Fitting an antibody Fv to a helical face of a HigB toxin

The site posed a problem of mixed chemistry: a largely helical surface on which aliphatic side chains lay among charged and polar ones. A binder had to cover nonpolar groups while compensating their polar neighbours for any water it displaced. The target was a HigB family toxin from a type II toxin-antitoxin system of Burkholderiales.

Target sequence: MRVVGLGVLSAFCDKHADCRKWISNWIADAQASQWTTSHDIKERYPSASFLATNIVIFNVRGNEYRMEIQVAYNAGVVSIKWVGTHDQYTKRMR

Starting Fv: VH: EVQLVQSGAEVKKPGSSVKVSCKASGGSFSSSTISWVRQAPGQGLEWMGGIIVRFGETNYAQKFQGRVTITADESTSTAYMELSSLRSEDTAVYYCARSVYKNYNYYVDSWGQGTLVTVSS VL: NFMLTQPHSVSESPGKTVTISCTRSSGGISGDFIYWYQQRPGSAPTTVIYRDDKRRSGVPDRFSGSIDSSSNSASLTISGLKTEDEADYYCQSLDIFKYIIVFGGGTKLTVL

Here is the predicted structure of the unmutated complex.
């Protein structure tokens, strides 16, 4: 998958250095992967939540942070939409 | 097991260009990143740049920006590094290295044998 | 960009323990994964440690990696030194957001 929106992740990791290694590894995994369905993502990341088939919420460092992405399965592109703390995510989903 | 086989040694004149090849065998070339690393005589390892093969997306060390071009051909499983405007300081062994994501780990799993490029007047 | 600084050389007797340091000039050492490579004379480098402290398959367990945030450094530790461990050792880090790979200057290990 091509990953778009790394600036959002970079800005967050500058403030939350403890998530940097998890996110770094996720980027490497996504770039090495060809996710063609939501099942491919759920199989690799069983704790991921789906707001829609193409909108995925990852648990970063267990329950510390959340990362929302949008997937264009046919184009092979992942867009970083948002990243934040668990509390910020709870307020966002109100 | 993936093996990286590089093109042979070259002798070049200052101001010319060199293009080194790196052929991968026995692995998934398209899902890898190929890096180019050089080592001048008696010196350490110096990263030049790399390519994410599937996307053709390149990143270059600032020192080499504008002089280095890294490409990949998926049909031949071959990466290339071209260095232009050669100087005597570019005399080095040039390595390719393959990075993979495997078992939730990202690391270099293979190095080419190296290609000696000698730049002399 | 940041730099990784290693001692130019270290030496120790067979059977002893040596530690090779890798100090990061700016930003936190614990923010990016550290990798260690061994290079014997006339040979290409080989990976010995990846992701701070994980040994590559086939690497003896007397090789270990560690991170020390207080000194902003990583370390490669080799216990039970053998003459075959005589080589150059390089640390390496990756800035994933800039796609920049940085090598340390390298350390020549002599086993006397």
């Amino acid at each position: 998958m091509r990953v778009v929106g790394l600036g959002v992740l970079s800005a967050f990791c500058d403030k939350h250095a403890d998530c940097r290694k998890w996110i770094s590894n996720w980027i490497a995994d996504a770039q090495a992967s060809q996710w063609t369905t939501s099942h491919d993502i759920k199989e690799r990341y069983p704790s991921a939540s789906f707001l829609a088939t193409n909108i995925v919420i990852f648990n970063v460092r267990g329950n510390e942070y959340r990362m929302e992405i949008q997937v264009a399965y046919n184009a092979g592109v992942v867009s970083i939409k948002w990243v934040g703390t668990h509390d910020q995510y709870t307020k966002r989903m109100r | 097991e993936v093996q990286l086989v590089q093109s042979g040694a070259e002798v070049k004149k200052p101001g010319s260009s060199v293009k080194v090849s790196c052929k991968a065998s026995g692995g998934s070339f398209s899902s890898s990143t190929i890096s180019w690393v050089r080592q001048a005589p008696g010196q350490g390892l110096e990263w030049m740049g790399g390519i994410i093969v599937r996307f053709g997306e390149t990143n270059y060390a600032q020192k080499f920006q504008g002089r280095v071009t890294i490409t990949a051909d998926e049909s031949t499983s071959t990466a290339y590094m071209e260095l232009s405007s050669l100087r005597s300081e570019d005399t080095a062994v040039y390595y390719c290295a393959r990075s993979v994501y495997k078992n939730y780990n990202y690391y270099v799993d293979s190095w080419g044998q190296g290609t000696l490029v000698t730049v002399s007047s | 960009n940041f730099m990784l600084t290693q001692p130019h050389s270290v030496s120790e007797s067979p059977g002893k323990t040596v530690t090779i340091s890798c100090t990061r000039s700016s930003g936190g050492i614990s923010g990016d994964f550290i990798y260690w490579y061994q290079q014997r004379p006339g040979s290409a480098p080989t990976t010995v440690i990846y992701r701070d402290d994980k040994r590559r398959s086939g690497v003896p367990d007397r090789f270990s990696g560690s991170i020390d945030s207080s000194s902003n450094s990583a370390s490669l530790t080799i216990s039970g030194l053998k003459t075959e461990d005589e080589a150059d050792y390089y640390c390496q880090s990756l800035d994933i957001f800039k796609y920049i790979i940085v090598f340390g200057g390298g350390t020549k290990l002599t086993v006397l």

All structures and effects on binding were computed, not measured, and may be mistaken. Residues are numbered sequentially along each chain, without an antibody numbering scheme. Binder residues are marked VH or VL. Each trial was compared with the reference, the best design up to that point, beginning with the starting Fv.

1. Glutamate in place of VH Phe55, with glutamine in place of VL Asp32, made predicted binding far weaker. The phenylalanine, in CDR-H2, had rested against target Met1, Arg2 and Gln31, and the aspartate, in CDR-L1, had formed a salt bridge with target Arg20. The variant could not be placed reliably on the target. Losing an aromatic surface and an ion pair together was a plausible cause, but their shares could not be separated.

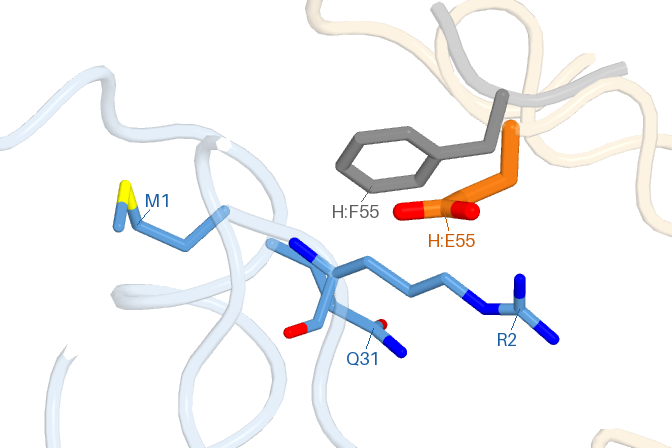
Glutamate in place of VH Phe55, laid onto the earlier design's pose beside target Met1, Arg2 and Gln31, with the old side chain gray, the new one orange and target residues blue. These views use one predicted model apiece and draw its polar contacts as dashes; only those that persist from model to model count as bonds in the text.

2. Aspartate in place of VH Phe55 and lysine in place of VL Gly31 left predicted binding about the same, and neither was kept. The aspartate only grazed target Arg2. The lysine lay against target Arg20 and hydrogen-bonded to it through the backbone, a fuller contact than glycine had made, though it brought positive charges together. Gains and losses may have cancelled.

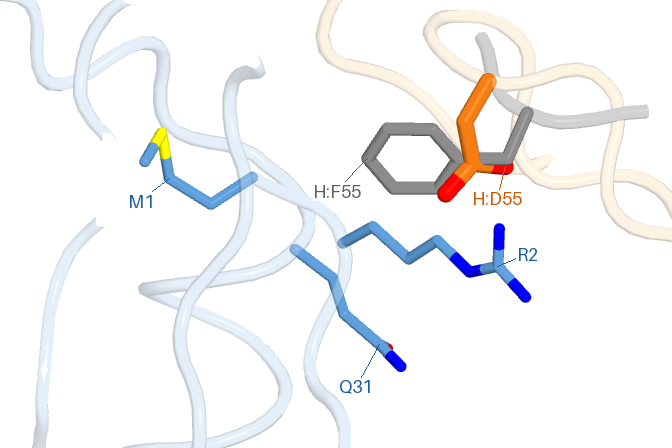
Aspartate in place of VH Phe55, with target Met1, Arg2 and Gln31.

3. Tyrosines in place of VL Phe33 and VL Ile101 gave a better predicted binder, which became the reference. The CDR-L1 ring at VL position 33 lay against target Lys21 with or without its hydroxyl, while VL position 101, in CDR-L3, made no lasting contact in either form. VH Arg54 and VH Phe55 loosened their hold on target Gln31. These contacts did not explain the gain.

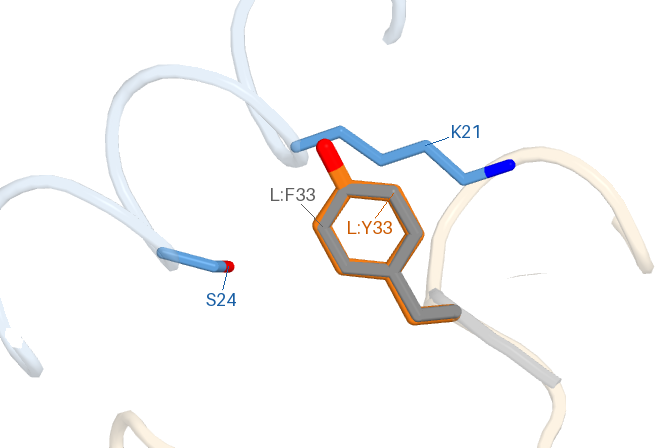
Tyrosine in place of VL Phe33, with target Lys21 and Ser24.

4. With phenylalanine in place of VH Tyr104 and histidine in place of VL Ser30, predicted binding was weaker. The CDR-H3 ring still met target Arg44, but that residue's backbone hydrogen bond to target Asn25 disappeared. Histidine preserved serine's backbone bond to target Lys21. A small shift of CDR-H3 may have contributed, although either change could have been responsible.

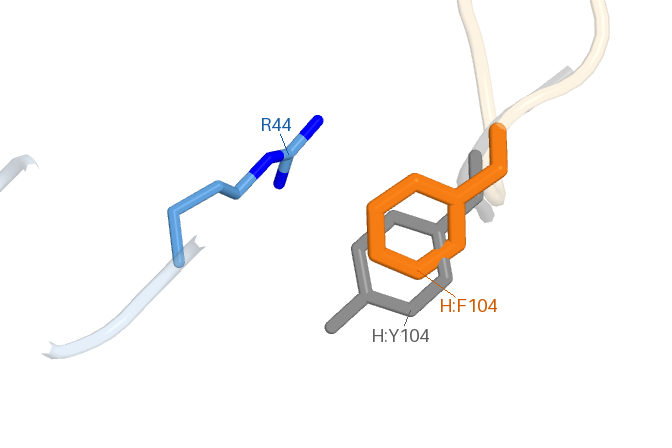
Phenylalanine in place of VH Tyr104, with target Arg44.

5. Isoleucine in place of VL Phe97 made predicted binding stronger and was carried forward. The CDR-L3 ring had spread across target Leu9, Ser10, Arg20, Ile23 and Ile27, whereas the smaller, branched side chain settled against target Cys13 and Ile23. VL Lys98 gained a salt bridge to target Asp14, and VL Tyr33 gained packing and a hydrogen bond with target Asn25, while VL Tyr99 lost its bond to target Gln31. The single change may have let the surrounding loops sit more favorably.

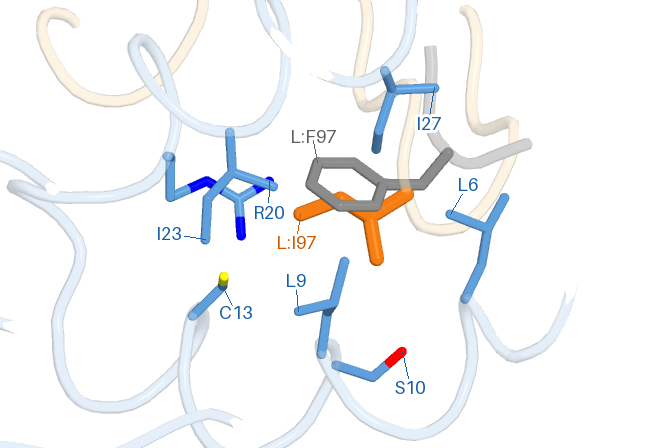
Isoleucine in place of VL Phe97, with target Leu9, Ser10, Cys13, Arg20, Ile23 and Ile27.

6. Tryptophan in place of VL Asp32, with leucine in place of VL Ile97, yielded a comparable predicted binder, and the reference stood. Tryptophan lay against target Arg20, which lost its salt bridges to both VL Asp32 and VL Asp95. Leucine gave up target Ile23 but reached target Leu6, Leu9, Ser10 and Ile27. Wider packing and new hydrogen bonds, including those from VH Tyr101 to target Asn25 and Arg44, may have offset the lost charge pairing.

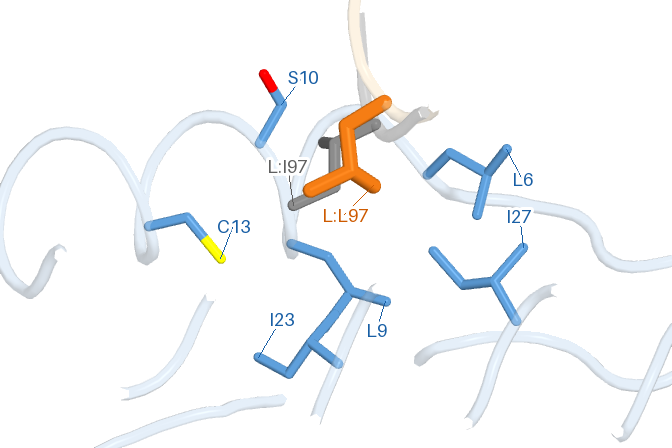
Leucine in place of VL Ile97, with target Leu6, Leu9, Ser10, Cys13, Ile23 and Ile27.

7. Glycine in place of VL Ser30 had little effect on predicted binding and was not adopted. The hydrogen bond to target Lys21 persisted. Because it came from the binder's backbone, it apparently had no need of the serine side chain.

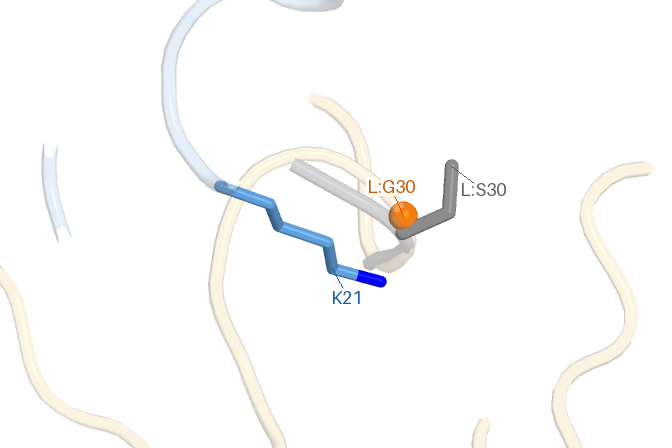
Glycine in place of VL Ser30, with target Lys21.

8. Aspartate in place of VL Gly31 and glutamate in place of VL Asp32 produced a poorer predicted binder. Like glycine, the new aspartate only skirted target Ala17, Arg20 and Lys21, and glutamate retained the salt bridge to target Arg20. However, VL Lys98 now approached that similarly charged arginine, and packing shifted around target Asn25 and Ile27. The added charge found no firm partner, and the longer acid may have disturbed the local fit.

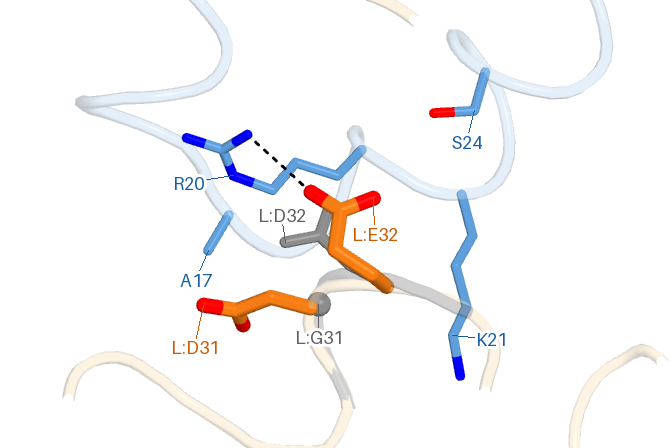
Glutamate in place of VL Asp32 and aspartate in place of VL Gly31, with target Ala17, Arg20, Lys21 and Ser24.

9. With serine in place of VL Arg51 and tryptophan in place of VL Tyr99, predicted binding was stronger, and both changes entered the reference. Serine gave up the CDR-L2 arginine's hydrogen bond to target Asn25, and neither aromatic residue held a persistent contact. Removing a positive charge near a basic stretch of the target might have helped, but the contacts offered no clear explanation and neither change was tested alone.

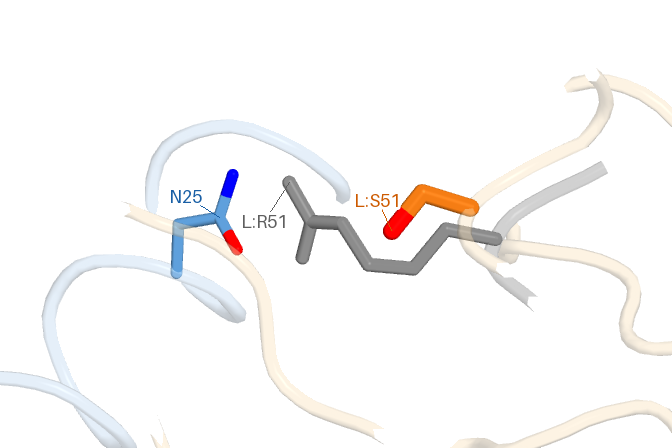
Serine in place of VL Arg51, with target Asn25.

10. Serine in place of VH Arg54 resulted in weaker predicted binding. The CDR-H2 arginine had brushed target Gln31, Ala32, Ser33 and Gln34, where a helix ran into a loop, and serine brushed only the first of these. The carboxyl end of a helix exposes carbonyl oxygens, so the arginine may have supplied an electrostatic attraction despite its light contact.

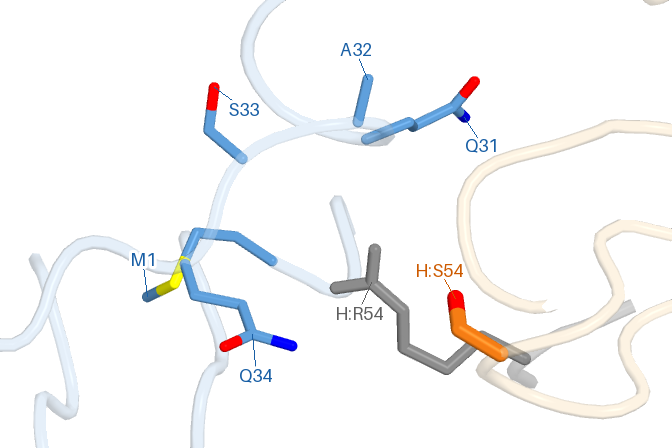
Serine in place of VH Arg54, with target Gln31, Ala32, Ser33 and Gln34.

11. Asparagine in place of VH Tyr106 and glutamine in place of VL Gly31 left predicted binding essentially level, so the reference remained. Asparagine maintained the CDR-H3 contact with target Ala28. Glutamine fitted more closely than glycine against target Ala17 and Arg20, but the salt bridge from VL Lys98 to target Asp14 was lost, perhaps cancelling any benefit.

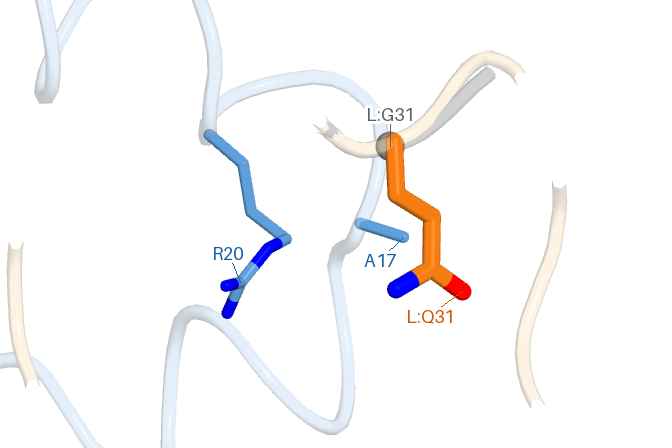
Glutamine in place of VL Gly31, with target Ala17 and Arg20.

12. The design with valine in place of VH Ile52 and histidine in place of VL Asp32 was a poorer predicted binder. Both aliphatic residues made only glancing contact with target Gln31. Histidine lay against target Arg20 and exchanged the salt bridge for a hydrogen bond. The lost charge was a plausible cause, though it was not isolated, and tryptophan had been tolerated here alongside a different change.

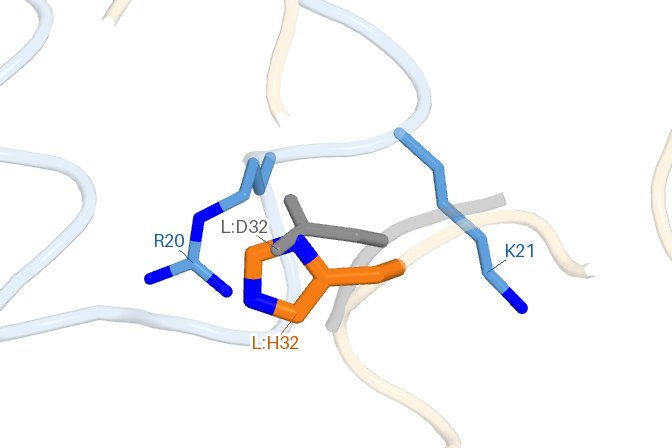
Histidine in place of VL Asp32, with target Arg20 and Lys21.

13. Aspartate in place of VL Ser30, with leucine in place of VL Ile97, scarcely altered predicted binding, and neither was retained. The backbone bond to target Lys21 survived again. Leucine traded target Ile23 for target Leu9, Ser10 and Ile27, while target Asn25 switched partners from VL Tyr33 to VH Tyr101 and VH Tyr104. The rearranged contacts appeared to be worth about as much as the old ones.

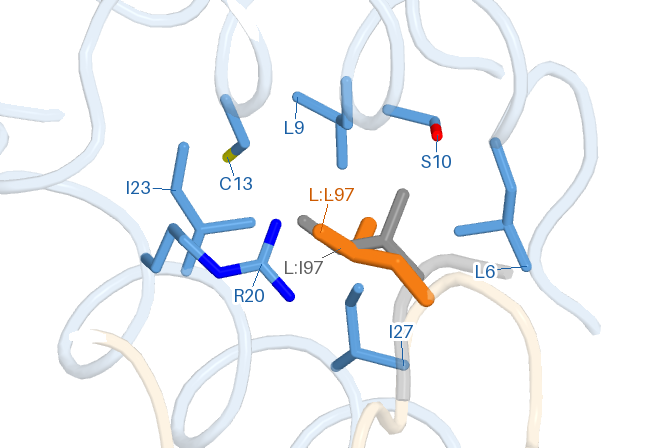
Leucine in place of VL Ile97, with target Leu9, Ser10, Cys13, Ile23 and Ile27.

14. Tryptophan in place of VH Tyr106 gave a similar predicted binder and was not kept. The larger ring still rested on target Ala28, and target Asn25 changed partners as in the preceding trial. Together with the asparagine result, this suggested that the small alanine surface offered little reward for extra bulk.

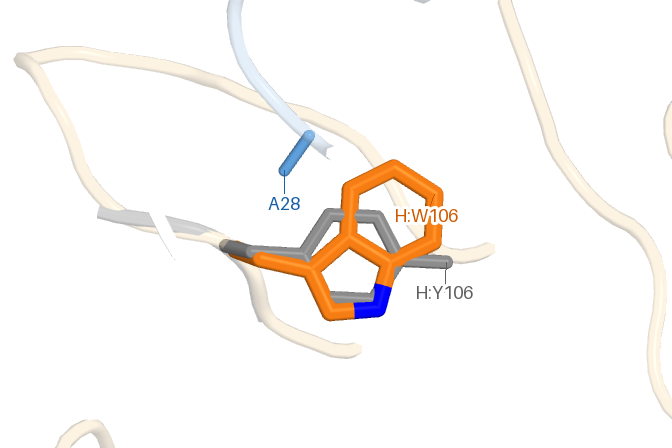
Tryptophan in place of VH Tyr106, with target Ala28.

15. With methionine in place of VH Arg54, predicted binding was far weaker. Of arginine's light contacts along target Gln31 to Gln34, only that with Gln34 remained. A long nonpolar side chain had thus failed to replace arginine, as had a short polar one, which pointed to a role for the charged guanidinium group. The contacts did not account for the size of the loss.

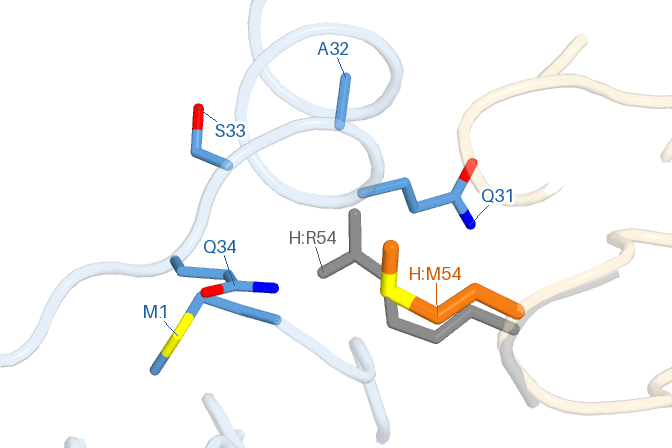
Methionine in place of VH Arg54, with target Gln31, Ala32, Ser33 and Gln34.

The best design was the reference established in trial 9, a far better predicted binder than the starting Fv, with a confidently modelled interface. Its changes all lay in VL: tyrosine in place of Phe33, serine in place of Arg51, isoleucine in place of Phe97, tryptophan in place of Tyr99 and tyrosine in place of Ile101.

Final Fv: VH: EVQLVQSGAEVKKPGSSVKVSCKASGGSFSSSTISWVRQAPGQGLEWMGGIIVRFGETNYAQKFQGRVTITADESTSTAYMELSSLRSEDTAVYYCARSVYKNYNYYVDSWGQGTLVTVSS VL: NFMLTQPHSVSESPGKTVTISCTRSSGGISGDYIYWYQQRPGSAPTTVIYSDDKRRSGVPDRFSGSIDSSSNSASLTISGLKTEDEADYYCQSLDIIKWIYVFGGGTKLTVL

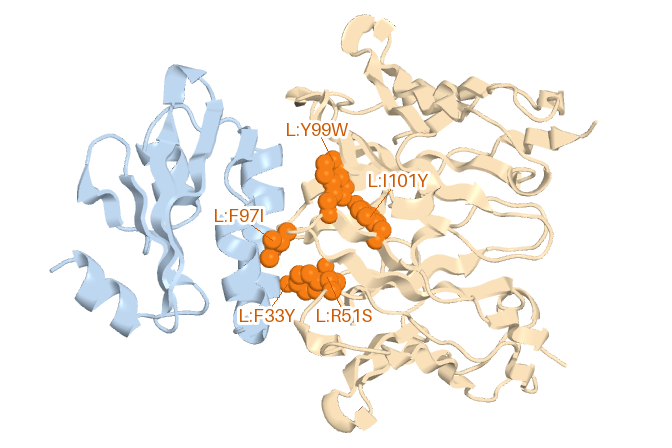
The final complex, with the target pale blue, the binder pale orange and the side chains that differ from the start as orange spheres.

The predictions favored an aliphatic side chain over phenylalanine at VL position 97, facing target Cys13 and Ile23, the only gain traced to a single change. Complementary charges accompanied it: VL Asp32 and Asp95 met target Arg20, VL Asp52 met target Lys21, VL Lys98 met target Asp14, and VH Glu57 met target Arg2. VL Tyr33, VL Ile96 and VH Tyr101 covered the target helix from Lys21 to Ala32, while VH Phe55 lay on the target's amino terminus and VH Tyr104 on target Arg44. VL position 30 bonded through its backbone, and VH position 106 tolerated varied sizes.

The predictions also favored keeping arginine at VH position 54, however slight its contacts looked. They argued more tentatively against replacing VL Asp32 or adding an acid at VL position 31, since those changes were made only in pairs. Extra bulk or broader contact was not enough to make predicted binding stronger.